Tuning an antibody Fv against a DUF3368 domain-containing protein

We start with an antibody Fv that sits across several helices and loops of a DUF3368 domain-containing protein from unclassified Candidatus Omnitrophota. Every structure and every change in binding here is a prediction, not a measurement.

The target: MTSASTIFNGKLVTVDAMIIIKFHALLALDKFIDWAKREIVVEKRIKSEAKYSKAGQIDLASYIENNLIIEEEIEGKEQENLFYHYLTNKSLGVIIYEGEAACLALAISKGYGLACDEKVVRDEFKRKCPGQICTNSWGIVSKARKIGLIGTKAAEGLLEGLHQV

The starting design: VH: QVQLVESGPALVKPTQTLTLTCSFSGFSLSTSGVAISWIRQPPGKALEWLALIWSDDFKRYSSSLKTRLTISKDTSKSQVVLTMTNMDPVDTATYYCARFRHSIRPLTKEIDLWGRGTLVTVSS VL: QPVLTQPPSASGTPGQRVTISCSGSSSLLELLSISWYQQVPGTAPKLLIYGDNKRPSGVPDRFSGSKSATSASLAISGLQSEDEADYYCAAHGSSNGPETVFGGGTKLTVL

The predicted pose of the binder on its target:
Amino acid sequence: MTSASTIFNGKLVTVDAMIIIKFHALLALDKFIDWAKREIVVEKRIKSEAKYSKAGQIDLASYIENNLIIEEEIEGKEQENLFYHYLTNKSLGVIIYEGEAACLALAISKGYGLACDEKVVRDEFKRKCPGQICTNSWGIVSKARKIGLIGTKAAEGLLEGLHQV
Amino acid sequence: QVQLVESGPALVKPTQTLTLTCSFSGFSLSTSGVAISWIRQPPGKALEWLALIWSDDFKRYSSSLKTRLTISKDTSKSQVVLTMTNMDPVDTATYYCARFRHSIRPLTKEIDLWGRGTLVTVSS
Amino acid sequence: QPVLTQPPSASGTPGQRVTISCSGSSSLLELLSISWYQQVPGTAPKLLIYGDNKRPSGVPDRFSGSKSATSASLAISGLQSEDEADYYCAAHGSSNGPETVFGGGTKLTVL
Repeated sequence: MTSASTIFNGKLVTVDAMIIIKFHALLALDKFIDWAKREIVVEKRIKSEAKYSKAGQIDLASYIENNLIIEEEIEGKEQENLFYHYLTNKSLGVIIYEGEAACLALAISKGYGLACDEKVVRDEFKRKCPGQICTNSWGIVSKARKIGLIGTKAAEGLLEGLHQV
Repeated sequence: QVQLVESGPALVKPTQTLTLTCSFSGFSLSTSGVAISWIRQPPGKALEWLALIWSDDFKRYSSSLKTRLTISKDTSKSQVVLTMTNMDPVDTATYYCARFRHSIRPLTKEIDLWGRGTLVTVSS
Repeated sequence: QPVLTQPPSASGTPGQRVTISCSGSSSLLELLSISWYQQVPGTAPKLLIYGDNKRPSGVPDRFSGSKSATSASLAISGLQSEDEADYYCAAHGSSNGPETVFGGGTKLTVL
């Protein structure tokens, strides 16, 4: 555990591509990574899904190579079964994307938290893993303000930007 | 050995189109986190950002000038080209080609290399 | 429109410490790192400070940077006659995209 406050309080959290894209579009991805202090886990598909935002190119590979973001992949029978269950199962009421299914399967099987902007995905994760971190882009900014990682004016600007993206 | 060199200097008449070429050497645009930016400075005045281009052809323009600017690259020649239409005497400035870098250790964004600049004069 | 404000001039005598301020909104200064550029008259700018307070190789340690929520500062200790130049702060990014925002510049005179 670090001596300084971090956004996920020392816990590993799987992060969906849309979270990364939105923070990059708001020029806040480097800040998010700095708040998290190696708490961010991305499944390997996220690297190709989060390549661009309106603010430019996103190079997740550089963050991973420099040990700022952790990359993992779906592997083994348990994780593969979860991944395909969510990718192909209609029980959620919608079809979710491959990256979302991978994040969900990895978080459930590894005991990580989840950060995803899709409510259906968060609701399923809360059902499966009560008590784990389950958040979205708004929740991340709100937490950063609450624990003092960012000031109130800057947080208000980010929240307004998230409303518009 | 690492450098950027702007074409010119140039003398253009009002309403004409300016074309500037930035030739760079000692680095590749495919280097992680690197882009080429154009910045201008009217005589005795502040620096003004104009445009940026990445190796994958992603580009952005100053919001106030975007209808007049086009940026492109030729990676085989290690060149970036800026075109600015409908030139006016207020566009008289030194134009700089610059290297933008998104550094990872530490996580920072800066312009770490500037060309020597080229004077563009717009007069009748 | 620039969102980084600098005093138009500053002065000092050799050996003194001089500071140059760069004011901006807290949303800009808290989210984006500040860089400083030195421009000696008749030359191109060069990177002096990046990441708020870091020096590239070759920049003397008498140059230092700092940042608060609403202000960044460049400090020059042991002022020398060759420090006479224009100094610009910059942030790389804005609320509307990846534009570089420059301060208006400060002309430093060494008396």

Numbering runs sequentially along each chain. In CDR-H3, heavy-chain H102 and R105 hydrogen-bond to target D30 and N66 respectively, while heavy-chain I104 and L107 rest against target Y63 and its neighbours. CDR-H2 meets the target stretch from Y52 to G56, and CDR-L1 reaches target L27, K31, G151, A154 and L158. Each mutant is built on the best design so far, which we call the reference, and compared with it.

Mutant 1. For binding to the target, light-chain S33D/S94M is predicted to be beneficial. Position 33 in CDR-L1 has no lasting contact before or after, and position 94 in CDR-L3 only grazes target L27 either way. The contacts don't explain the gain, but both replacements enter the reference.

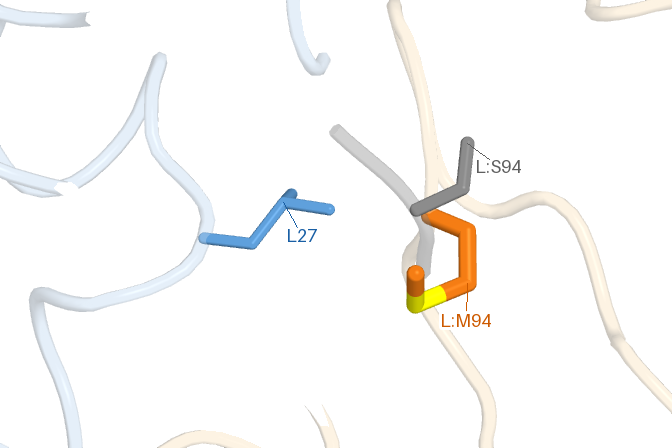
Light-chain S94M beside target L27, with the old side chain in gray, the new one in orange and the target residue in blue. Here and below, any dashes link polar atoms that lie close in one sampled model; the text goes by what most predictions agree on, which may be fewer bonds.

Mutant 2. With heavy-chain L107P and light-chain E30W, computed affinity falls far below the reference. The leucine nestles among target D30, I33, Y63 and L68, and the glutamate hydrogen-bonds to the backbone of target G151. The mutant cannot be placed reliably, so we can only infer that proline distorts CDR-H3 or that tryptophan fits poorly. We keep neither.

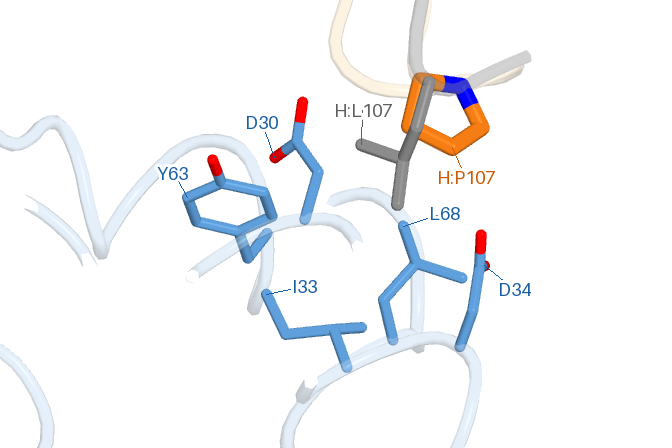
Heavy-chain L107P, overlaid on the reference pose, with target D30, I33, D34, Y63 and L68.

Mutant 3. The bottom line on heavy-chain D56S/R105E is much poorer predicted binding. In the reference, these residues hydrogen-bond to target Y52 and N66 respectively. Shortening one and reversing the other's charge could disturb both bonds, though the mutant's placement is too uncertain to tell. The reference stands.

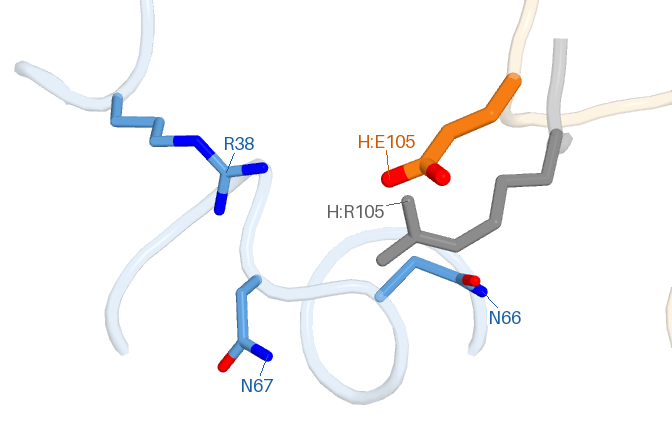
Heavy-chain R105E with target R38, N66 and N67.

Mutant 4. With heavy-chain D56Y/I104V and light-chain E99P in place, the antibody is expected to bind better. Y56 trades the bond to target Y52 for packing against target G56 and Q57, plus a hydrogen bond to the Q57 backbone. A flat ring plausibly suits the backbone that glycine leaves exposed. The smaller V104 keeps target Y63 and N66 but loses S62, and P99 makes no stable contact. Elsewhere, light-chain L31 gains target A154, while light-chain K67 comes near the like-charged target K31. We can't divide the credit, and all three replacements carry forward.

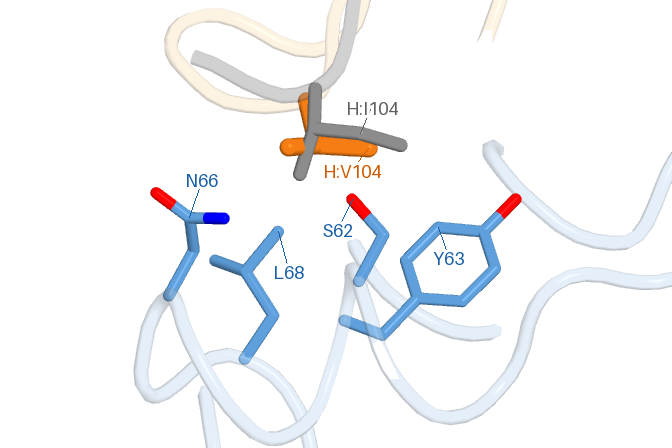
Heavy-chain I104V with target S62, Y63, N66 and L68.

Mutant 5. For modelled binding, heavy-chain Y56F/F58L is very harmful. Without its hydroxyl, residue 56 still touches target Q57 but loses the backbone hydrogen bond and the contact with target G56. Leucine at 58 keeps target G56 and lets go of A55. This loop seems sensitive even to conservative changes, and we drop both.

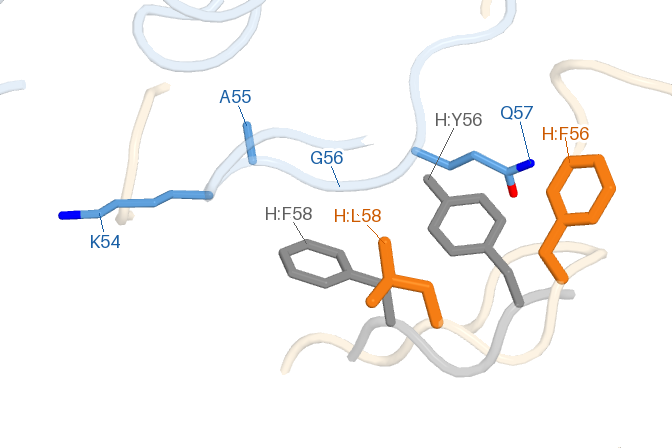
Heavy-chain Y56F/F58L with target K54, A55, G56 and Q57.

Mutant 6. Put heavy-chain H102D and light-chain G93T on the antibody, and predicted affinity decreases sharply. H102 leans on target D30 and hydrogen-bonds to it, whereas G93 merely brushes target L27. No trustworthy complex emerges. Repulsion between two aspartates is a reasonable guess, although losing a flexible glycine could also matter. Neither replacement stays.

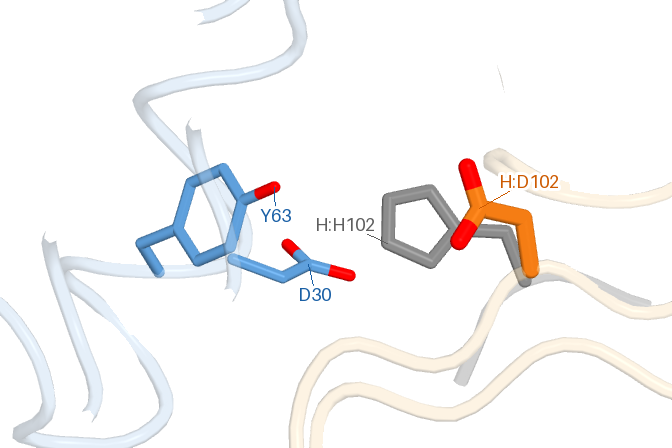
Heavy-chain H102D, overlaid on the reference pose, with target D30 and Y63.

Mutant 7. The verdict on heavy-chain Y56I with light-chain M94F/S95M is far poorer computed binding. Isoleucine touches target Y52 and Q57, but its side chain cannot hydrogen-bond. F94 still only skims target L27, while M95 keeps target L26 and exchanges L27 for G157 and L158. Those new contacts apparently fail to offset what is lost, so the reference holds.

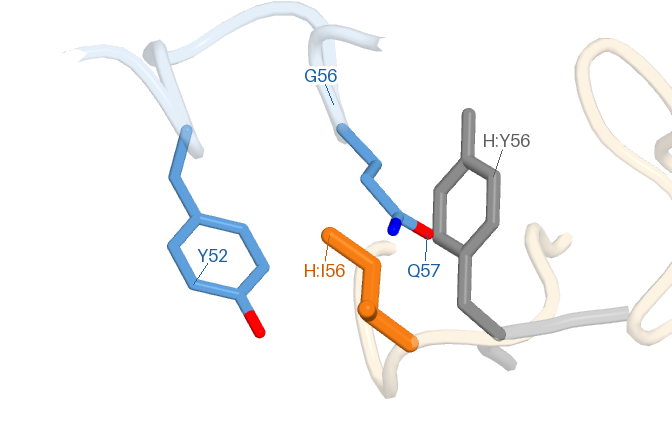
Heavy-chain Y56I with target Y52, G56 and Q57.

Mutant 8. Given heavy-chain P106T and light-chain S26Q, the antibody is predicted to bind better. Neither position holds a steady contact, before or after. However, the neighbouring heavy-chain L107 now also reaches target D34. Perhaps removing proline lets CDR-H3 settle differently, though the pair isn't tested separately. This becomes the reference.

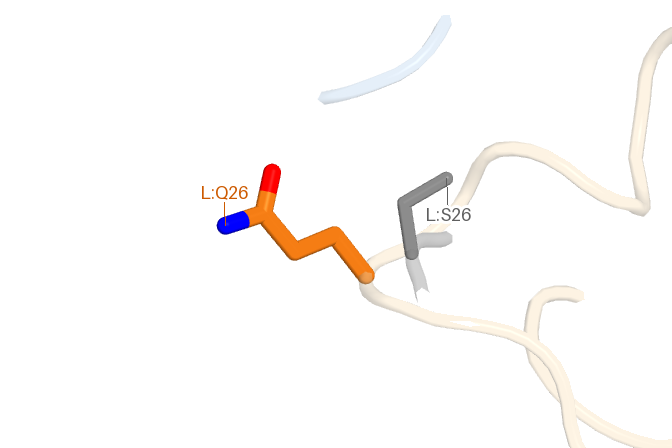
Light-chain S26Q, with no target residue near enough to be drawn.

Mutant 9. For binding to the target, heavy-chain Y56M/F58R is predicted to be severely harmful. In the reference, the two rings cover target K54 through Q57. Methionine now hardly reaches target Q57, arginine only grazes target A55 and G56, and the hydrogen bond to Q57 is gone. Flexible side chains look like poor substitutes for these rings, and we discard both.

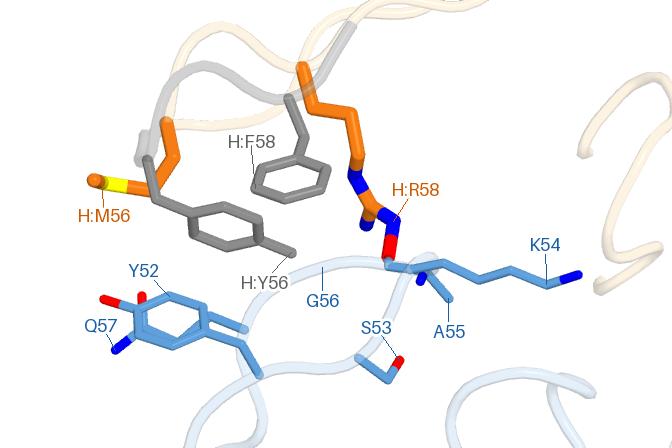
Heavy-chain Y56M/F58R with the target stretch from Y52 to Q57.

Mutant 10. With heavy-chain V104P and light-chain E30Y, modelled affinity drops far below the reference. V104 lies against target S62 and Y63, while E30 bonds to target K31 and G151 and touches I150 and A154. The new contacts can't be read with confidence. As in mutant 2, either a proline in CDR-H3 or a bulky ring in CDR-L1 could be responsible, and neither is kept.

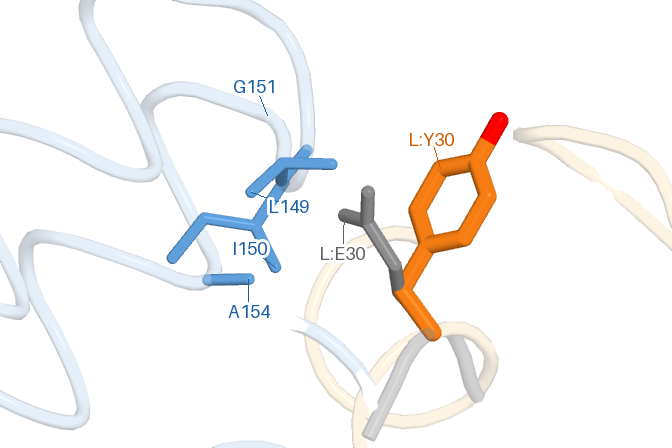
Light-chain E30Y, overlaid on the reference pose, with target L149, I150, G151 and A154.

Mutant 11. The bottom line on heavy-chain V104H/E110M is improved predicted binding. Histidine retains target S62 and Y63 and adds D59, so a larger, polar ring may suit this partly polar patch. Position 110 has no persistent contact in either form. Heavy-chain S32 gains a hydrogen bond to target S62, while heavy-chain K109 loses a salt bridge to target D30 and light-chain S27 eases off target K153. Both replacements join the reference.

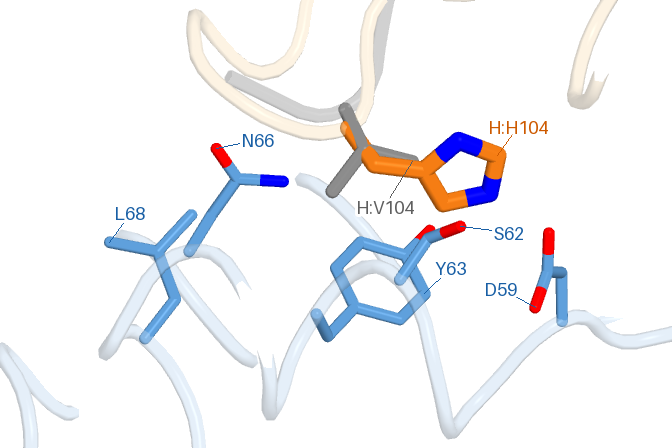
Heavy-chain V104H with target D59, S62, Y63, N66 and L68.

Mutant 12. With heavy-chain Y56G and light-chain L31F in place, the antibody is expected to bind much worse. Glycine gives up all of the tyrosine's contacts. F31 adds target A28 and K31 to A154 and L158, and heavy-chain K109 regains its salt bridge, but light-chain E30 loses its backbone bond to target K31. The losses presumably outweigh the gains, and the reference is unchanged.

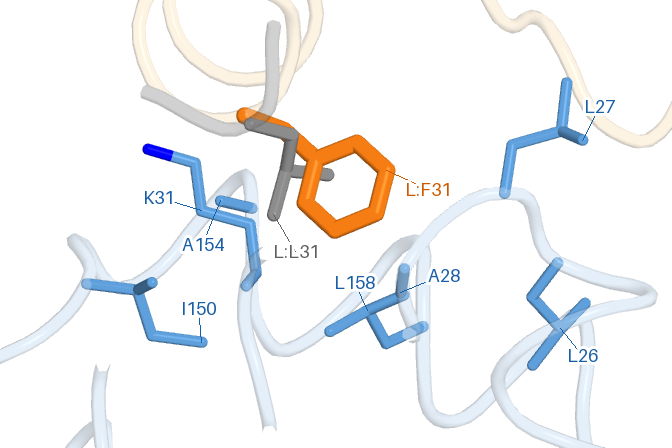
Light-chain L31F with target residues including A28, K31, A154 and L158.

Mutant 13. For computed binding, light-chain Q26T/E30L is very harmful. Neither new residue engages the target steadily. Q26 has only a faint touch on target G151 and T152 to lose, whereas E30 gives up two hydrogen bonds and its contact with target A154. That makes the glutamate the likelier loss. We keep neither replacement.

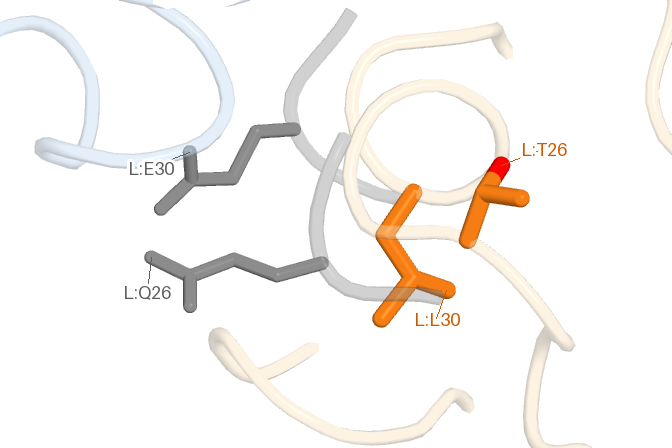
Light-chain Q26T/E30L, with the reference antibody overlaid on the mutant's pose and no target residue near enough to be drawn.

Mutant 14. Introduce heavy-chain F58D and light-chain E30T, and predicted affinity decreases steeply. There is no dependable pose to inspect. Aspartate removes the ring lying on target A55 and G56, and threonine may be too short to reach the backbone of target G151. Either could do the damage, and both are set aside.

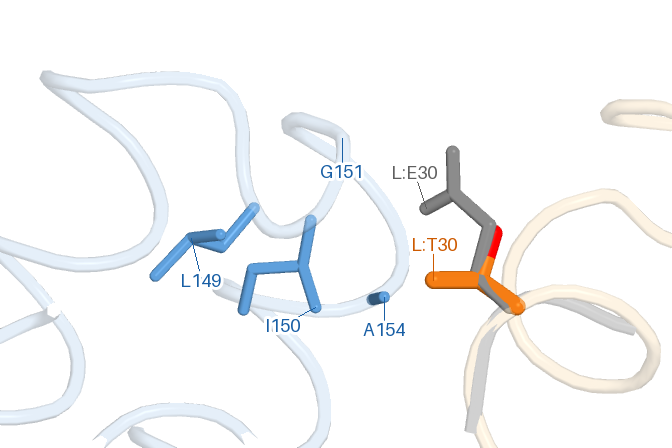
Light-chain E30T, overlaid on the reference pose, with target L149, I150, G151 and A154.

Mutant 15. The upshot of heavy-chain H102Y/H104V is much poorer modelled binding. The histidines contact target D30 and the target D59, S62 and Y63 patch respectively, and the mutant's placement is unresolved. Earlier references accommodate valine at 104, so suspicion falls on Y102, which may be too large to reproduce the bond to target D30. The reference stays.

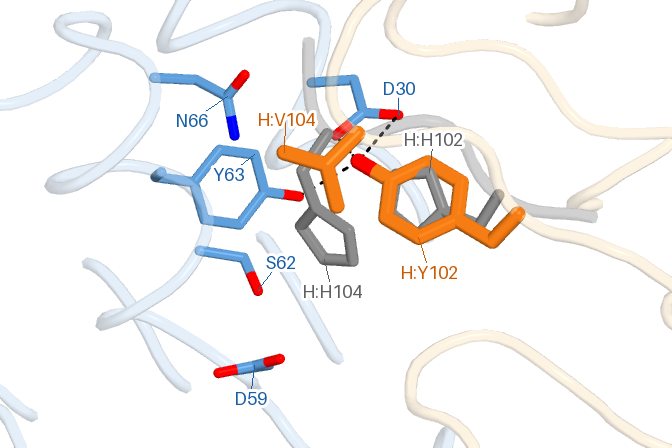
Heavy-chain H102Y/H104V with target D30, D59, S62, Y63 and N66.

Mutant 16. With heavy-chain R105K and light-chain S27D in place, the antibody is predicted to bind about the same. Lysine preserves arginine's positive charge and its contact with target N66. Aspartate sits more closely against target K153 and A154 than serine does, with no evident net benefit for the pair. Neither is adopted.

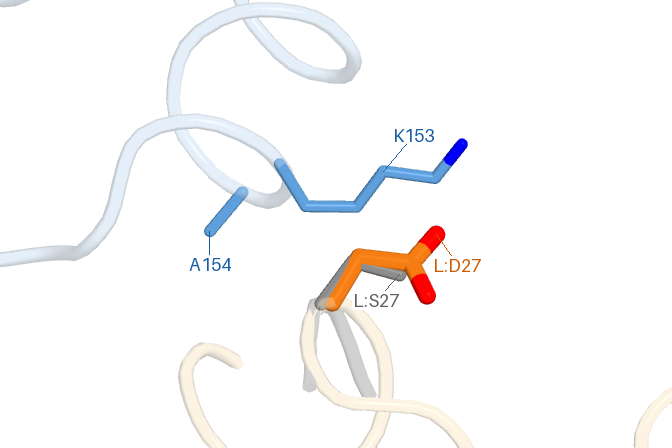
Light-chain S27D with target K153 and A154.

The best design overall is therefore mutant 11, carrying heavy-chain D56Y/I104H/P106T/E110M and light-chain S26Q/S33D/S94M/E99P. It is predicted to bind far better than the start, and its interface is modelled with confidence.

Its sequence: VH: QVQLVESGPALVKPTQTLTLTCSFSGFSLSTSGVAISWIRQPPGKALEWLALIWSYDFKRYSSSLKTRLTISKDTSKSQVVLTMTNMDPVDTATYYCARFRHSHRTLTKMIDLWGRGTLVTVSS VL: QPVLTQPPSASGTPGQRVTISCSGSQSLLELLDISWYQQVPGTAPKLLIYGDNKRPSGVPDRFSGSKSATSASLAISGLQSEDEADYYCAAHGMSNGPPTVFGGGTKLTVL

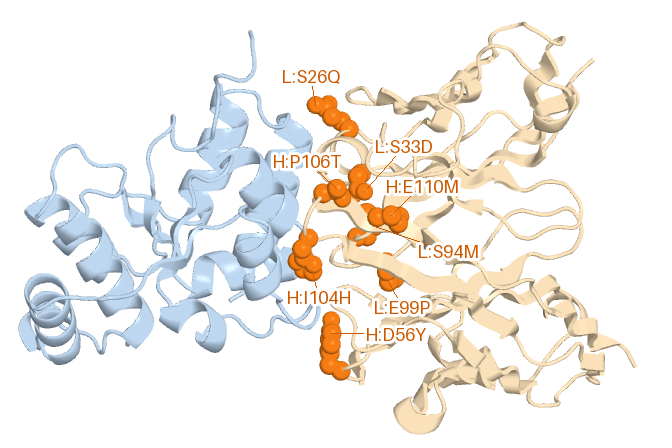
The whole final complex, with the target in pale blue, the antibody in pale orange and side chains that differ from the start as orange spheres.

So what does this target want? Along its A55 to Q57 loop, the predictions favor two aromatic rings: heavy-chain Y56, which also bonds to the backbone, and heavy-chain F58. In CDR-H3, they favor heavy-chain H102 against target D30, a polar ring at heavy-chain 104 beside target D59, S62 and Y63, and hydrophobic heavy-chain L107 against target I33, Y63 and L68. Arginine or lysine appears acceptable at heavy-chain 105. Near target K31 and G151, they favor light-chain E30 with its hydrogen bonds. Polar heavy-chain S32 and R60 supply further bonds, and light-chain L31 and S95 add packing.

The predictions disfavor mutants that strip the CDR-H2 rings, put proline at heavy-chain 104 or 107, place acids at heavy-chain 58, 102 or 105, or replace light-chain E30. Since every mutant combines replacements, each of these single-position preferences remains an inference.